The target was the protein GET4 (MDC12.19) from Arabidopsis thaliana.

Target sequence: MSRERIKRELPPVQEHIDKLRKVIEEGNYYGALQMYKSISARYVTAQRFSEALDILFSGACIELEHGLVNCGADLAILFVDTLVKAKSPCNDETLDRIRCIFKLFPRVPVPPHLVDVSDDEDVQNLQESLGEARSRVENLTSFLRAAIKWSAEFGGPRTGYPELHAMLGDYLYTECPELDMVRISRHFVRAEDPEKFASMLVNFMGRCYPGEDDLAIARAVLMYLSMGNMKDANFMMDEIKKQAETKNPELSESDLIQFISYLLETLQRDALPLFNMLRVKYKSSIDRDQLLNELLDEIAERFYGVQRKNPLQGMFGDIFKMMG

Starting nanobody, numbered sequentially along the chain: EVQLVESGGGLVQAGGSLRLSCAASGFTFSEEAMGWYRQAPGKQRVVVATILTQGKTKYSNSVKGRFTISRDNAKNTVYLQMNSLKPEDTAVYYCAAGFPWYIRKDYWGQGTQVTVSS

Folding the sequences together gives this model.
Amino acid sequence: MSRERIKRELPPVQEHIDKLRKVIEEGNYYGALQMYKSISARYVTAQRFSEALDILFSGACIELEHGLVNCGADLAILFVDTLVKAKSPCNDETLDRIRCIFKLFPRVPVPPHLVDVSDDEDVQNLQESLGEARSRVENLTSFLRAAIKWSAEFGGPRTGYPELHAMLGDYLYTECPELDMVRISRHFVRAEDPEKFASMLVNFMGRCYPGEDDLAIARAVLMYLSMGNMKDANFMMDEIKKQAETKNPELSESDLIQFISYLLETLQRDALPLFNMLRVKYKSSIDRDQLLNELLDEIAERFYGVQRKNPLQGMFGDIFKMMG
Amino acid sequence: EVQLVESGGGLVQAGGSLRLSCAASGFTFSEEAMGWYRQAPGKQRVVVATILTQGKTKYSNSVKGRFTISRDNAKNTVYLQMNSLKPEDTAVYYCAAGFPWYIRKDYWGQGTQVTVSS
């Protein structure tokens, strides 16, 4: 028997929002979190996804605005999980709401006065500040990774919506206490903004120890190539040469950069023997980072059809590396 | 300081037209969704129309086909063209920056009265 229509089982969204505002005004942020979750779950069970999303969006924004990053992130992730349950398409309104949530995450770096620690209290304060920063990064990363996955599944590009990759890459570069340039680069190669990525790499070179700048550039170019993106790979090399000419002239002396230049010319031609010869000739430079060999194996498969020695590594490599 | 200043309200006969304007300052206008809301006497404030950063618009059912929201990012201004006005459209009209269900306290205008006589 079709159940009797229970039209009054779930009140209008505004009634819930008004009630939750009072709980927030009383300072009961965790209580409000549990109410947001409980109420949205009732709408999801009733398959009223639009109302569930409105409640979760409101809650994520309000909790983040009040500085409750853990609470707000929890609701933001649940908002994206609810988009998936609803099979919501990757459209402009939803992307704008995700952008709105993202902008509310705090940008609070480690205070400079804690960098010069000289006693046990200062060391403890620094450790707490770094822990809070890592928690914020983990929360935002979980939210944006979920959003990227959702966008790829429900109407965005298969690699995920480019702006979401740009948002995450930029956040990881500017707000993370420890830089993971491999992870950052994996997002930027999917962001469809090679000029911004090149500018970020030039900025990175100005902030880092010399002698490893060429590795960062090589990883970025090889990542583009492993995706079959010759256009952005060439743009990156040209732009890096232009922007780094005065800032890091020693790059022109790097054997690894020379290898990358020859590789780009080789891939424009059907020249597998030359590709193999270049890998042998520049082996010592390539072996400085195992990731370079893995990317070259992927490039050989994509451009020349060479079967990989380890099929599992090739099949899951991009996904696993992007997730790690 | 965020400031949203509405103008263009007034008294009009049924069937007439009004154009509301909202001048915004104190935030990056091109990066915010904008909306018009109205509050009739004794009733809750409700959404009338919204416009996204990319220009996509959304309307309440009661105003579809009669009202048009637009924005001019060069002038930091959002507009509401109200045609075929009805006595039911009588309300205080508010401009706001943000999305329905989350508009920060200071991101509301002070409101402009629209009165539609029968």

All structures and outcomes below are computed predictions, and none was checked by experiment.

## Candidate 1: positions 31 and 54

The mutations p.Glu31Asp + p.Gln54Asn shortened two binder side chains. Glu31 in CDR1 had made a backbone hydrogen bond to target Lys103, and Gln54 in CDR2 had hydrogen-bonded to target Asp96. The pair was predicted to be tolerated without gain, so the starting design remained the running best.

Asp31 kept the backbone bond, while Asn54 bonded to target Asp92 instead of Asp96, and binder Lys56 gained a salt bridge to Asp92. The rearranged contacts were apparently worth about as much as the old ones.

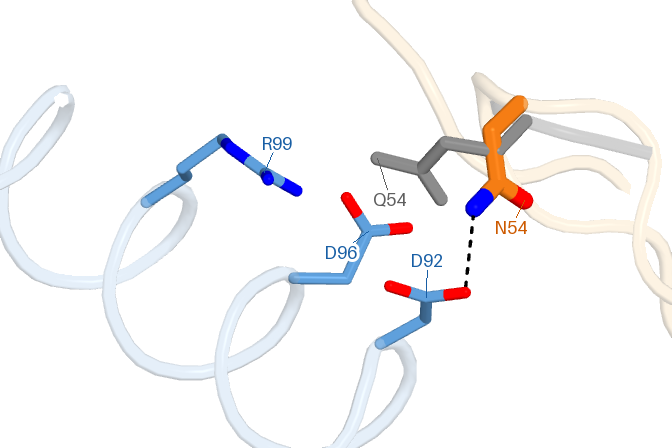
The p.Gln54Asn site with target Asp92, Asp96 and Arg99, showing the old side chain in gray, the new one in orange and target residues in blue. Only one of the repeated predictions is pictured each time, with dashes for its possible hydrogen bonds; only those that persist from model to model count as bonds in the text.

## Candidate 2: positions 56 and 102

Next came p.Lys56Asn + p.Tyr102Asn. Lys56 had no stable partner in the running best, whereas Tyr102 in CDR3 lay against target Cys61, Ile62, Glu65, Cys100 and Leu104 and hydrogen-bonded to Glu65. This candidate was a far poorer predicted binder.

It could not be placed reliably on the target. Losing the tyrosine's broad packing was the likelier cause, although the mutations were not separated.

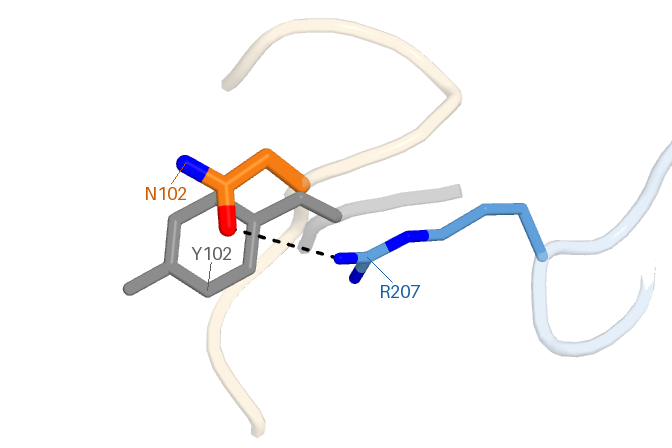
The p.Tyr102Asn site with target Arg207, the old binder overlaid on the new pose.

## Candidate 3: positions 56 and 102 again

In p.Lys56Gly + p.Tyr102Lys, the same unengaged lysine and closely packed tyrosine were replaced. The design underperformed badly in silico, with no dependable binding orientation. Lysine could in principle pair with target Glu65, but probably could not replace a ring among nonpolar neighbors.

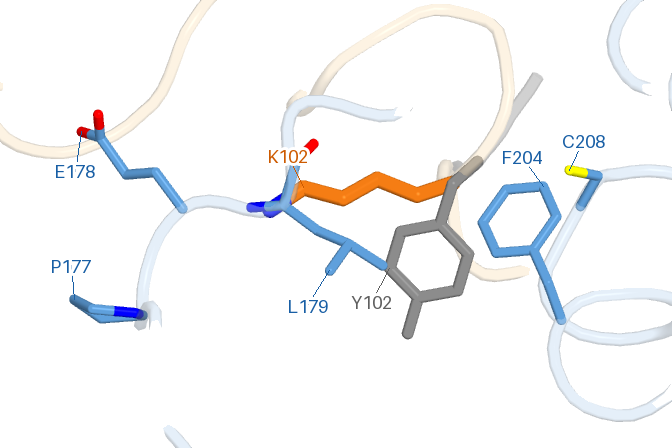
The p.Tyr102Lys site with target Pro177, Glu178, Leu179, Phe204 and Cys208, the old binder overlaid on the new pose.

## Candidate 4: positions 54 and 56

With p.Gln54Gly + p.Lys56Ser, CDR2 exchanged the glutamine bonded to target Asp96 and the unengaged lysine for smaller residues. The result was predicted to bind more tightly and became the running best.

Gly54 made no lasting contact, while Ser56 hydrogen-bonded to target Asp92. A short hydroxyl side chain suits a nearby carboxylate, and glycine may have eased the loop's turn, but neither mutation could be credited alone.

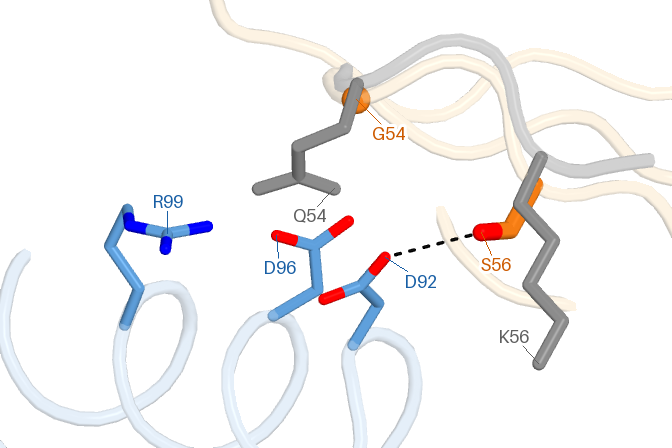
The p.Gln54Gly + p.Lys56Ser sites with target Asp92, Asp96 and Arg99.

## Candidate 5: lysine at 102

On this new background, p.Tyr102Lys alone removed the ring lying between target Ile62, Cys100 and their neighbors. It was predicted to be severely damaging, and no convincing complex formed. This mutation was therefore enough to disrupt the modelled interface, supporting the suspicion raised by candidate 3.

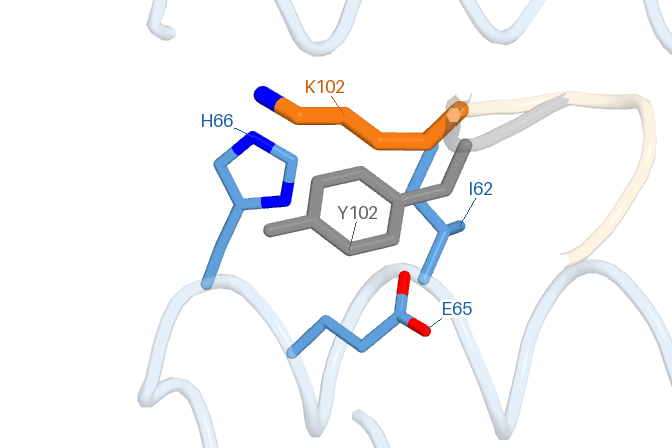
The p.Tyr102Lys site with target Ile62, Glu65 and His66, the old binder overlaid on the new pose.

## Candidate 6: arginine at 58

The mutation p.Lys58Arg changed a CDR2 lysine that formed a salt bridge with target Glu93. This variant was expected to be a much weaker binder.

The nanobody adopted a different pose, in which Arg58 only grazed target Val108 and Glu175. Keeping the charge was not enough. The bulkier guanidinium group may have fitted poorly, though the contacts did not establish why.

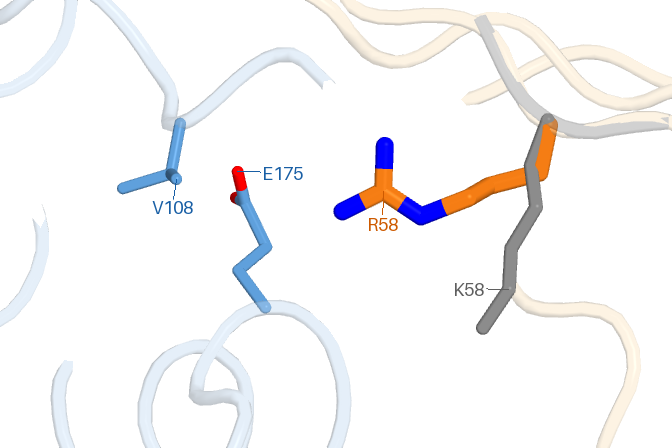
The p.Lys58Arg site with target Val108 and Glu175, the old binder overlaid on the new pose.

## Candidate 7: positions 54 and 55

Neither glycine replaced in p.Gly54Gln + p.Gly55Ala had touched the target consistently. The candidate was predicted to bind far more weakly, and its placement was uncertain.

Gln54 had been compatible with the starting pose, so suspicion fell on Ala55, which might have blocked a backbone shape accessible to glycine. That mutation was never tried alone.

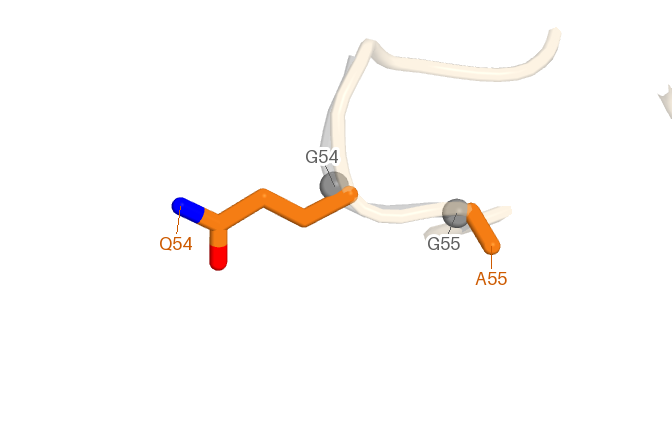
The p.Gly54Gln + p.Gly55Ala sites, the old binder overlaid on the new pose, with no target residue near enough to draw.

## Candidate 8: histidine at 102

With p.Tyr102His, another aromatic residue replaced the tyrosine that bonded to target Glu65 and covered the adjacent nonpolar patch. It was a much poorer predicted binder, without a trustworthy pose. Histidine is smaller and more polar, and presumably could not reproduce both the packing and the hydroxyl's reach.

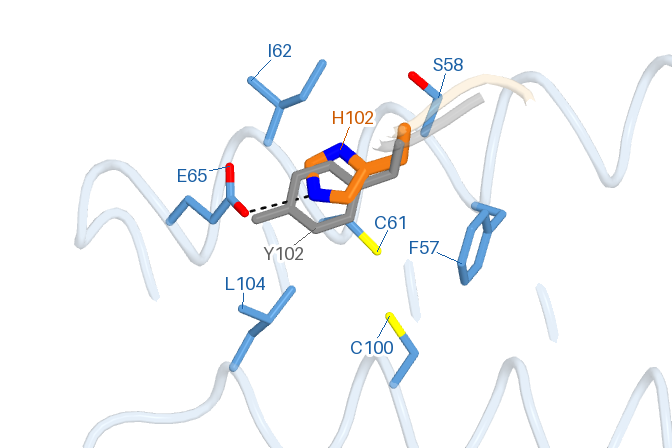
The p.Tyr102His site with target Phe57, Ser58, Cys61, Ile62, Glu65, Cys100 and Leu104.

## Candidate 9: isoleucine at 99

In CDR3, p.Phe99Ile replaced a ring resting against target Phe57, Asp96, Arg97 and Cys100. This design outperformed the running best in silico and was carried forward.

Ile99 retained those partners except Cys100. Binder Tyr102 now also reached target Phe57, while binder Arg104 lost its packing against target Glu65. A more compact hydrophobic residue may have let the tyrosine settle more fully.

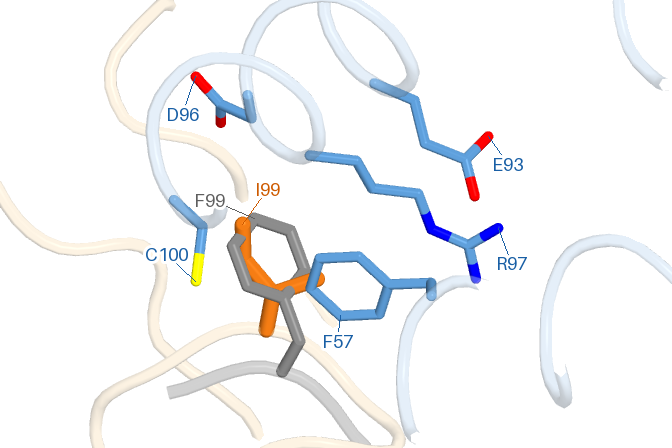
The p.Phe99Ile site with target Phe57, Glu93, Asp96, Arg97 and Cys100.

## Candidate 10: proline at 52

The CDR2 leucine changed by p.Leu52Pro had lain across target Asp92, Glu93 and Asp96. Predicted binding was essentially unchanged, and the running best kept Leu52.

Pro52 only brushed Asp96, binder Lys58 lost its salt bridge, and binder Ile99 left target Arg97. New salt bridges, from binder Arg104 to target Glu65 and binder Lys105 to target Glu25, may have compensated.

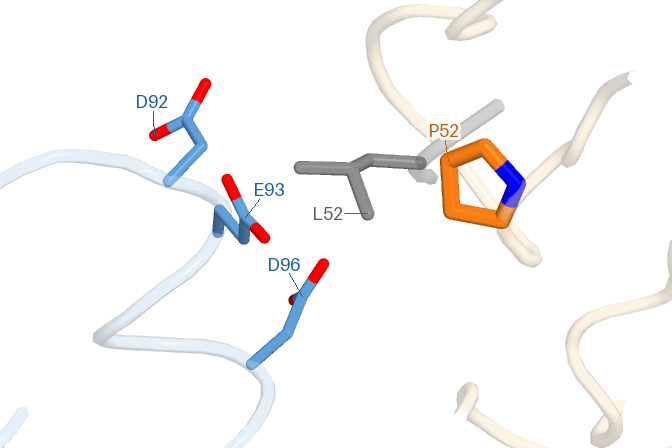
The p.Leu52Pro site with target Asp92, Glu93 and Asp96.

## Candidate 11: asparagine at 52

The mutation p.Leu52Asn put a similarly sized polar residue where leucine had covered that acidic patch. It was predicted to be highly damaging.

Asn52 did hydrogen-bond to target Asp92 and Asp96, while binder Ile99 lost contact with Asp96. The new bonds probably failed to repay the cost of stripping water from an amide, a cost that the nonpolar side chains of leucine and proline avoid.

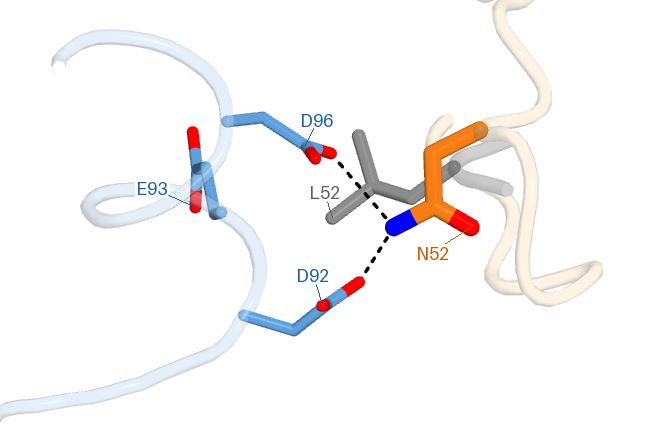
The p.Leu52Asn site with target Asp92, Glu93 and Asp96.

## Candidate 12: phenylalanine at 52

In p.Leu52Phe, an aromatic ring took the leucine's place against target Asp92, Glu93 and Asp96. Expected to be a far stronger binder, this candidate became the running best.

Phe52 kept the same partners, and neighboring binder Thr53 gained packing plus backbone and side-chain hydrogen bonds to target Asp96. The broad ring plausibly covered the helix better and positioned the loop for those bonds.

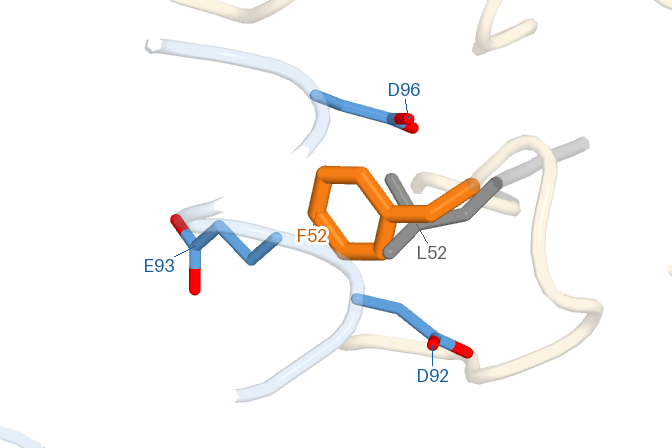
The p.Leu52Phe site with target Asp92, Glu93 and Asp96.

## Candidate 13: lysine at 99

With p.Ile99Lys, a charge was introduced where isoleucine had contacted target Phe57, Asp96 and Arg97. The variant underperformed by a wide margin in silico, and no reliable binding mode emerged. Despite the nearby aspartate, this site seemed to call for nonpolar packing, and Arg97 may have repelled the lysine.

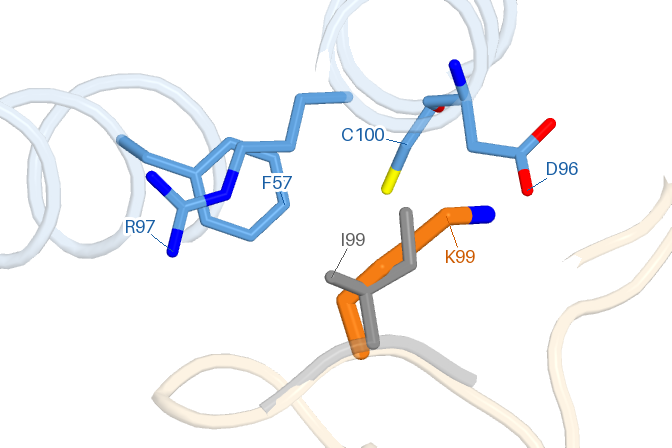
The p.Ile99Lys site with target Phe57, Asp96, Arg97 and Cys100.

## Candidate 14: tyrosine at 53

The mutation p.Thr53Tyr enlarged a residue that sat against target Asp96 and hydrogen-bonded to both it and target Arg99. The design was predicted to bind more weakly and was not kept.

Tyr53 preserved the backbone bond to Asp96 and leaned on Arg99, but the side-chain hydrogen bonds disappeared, and binder Phe52 lost contact with target Asp92. Tyrosine's hydroxyl probably lay too far out to substitute for threonine's.

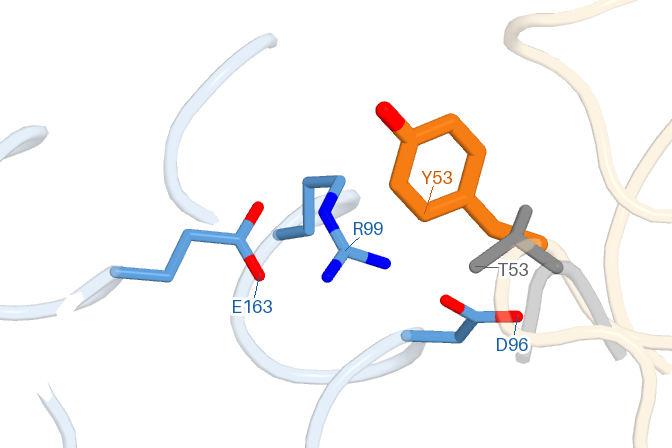
The p.Thr53Tyr site with target Asp96, Arg99 and Glu163.

## The design and the target's preferences

Candidate 12 was the best overall, carrying p.Leu52Phe + p.Gln54Gly + p.Lys56Ser + p.Phe99Ile. It was a far better predicted binder than the starting nanobody, with a confidently modelled interface.

Final sequence: EVQLVESGGGLVQAGGSLRLSCAASGFTFSEEAMGWYRQAPGKQRVVVATIFTGGSTKYSNSVKGRFTISRDNAKNTVYLQMNSLKPEDTAVYYCAAGIPWYIRKDYWGQGTQVTVSS

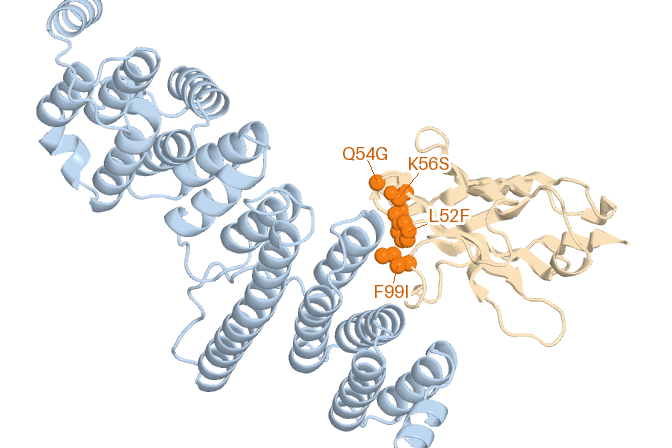
The whole final complex, with the target in pale blue, the binder in pale orange and side chains differing from the start as orange spheres.

The predictions favored a hydrophobic CDR3 laid against the target's helices. Binder Tyr102 combined ring packing with a hydrogen bond to target Glu65, and every candidate lacking it fared much worse. Position 99 suited a nonpolar residue, with isoleucine preferred to phenylalanine. Trp101 contacted target Val13, Gln14 and Ile17 and bonded to Asp54 and Ser58, but was never varied.

Facing the target's acidic Asp92, Glu93 and Asp96, the favored CDR2 had Phe52 for packing, short hydroxyl side chains at Thr53 and Ser56, and lysine rather than arginine at 58. Gly54 and Gly55 were best kept, although the evidence for them and for Ser56 came only from paired mutations. The predictions argued against lysine at 99 or 102, histidine at 102, a bulky ring at 53, and trading nonpolar packing at 52 for asparagine's hydrogen bonds.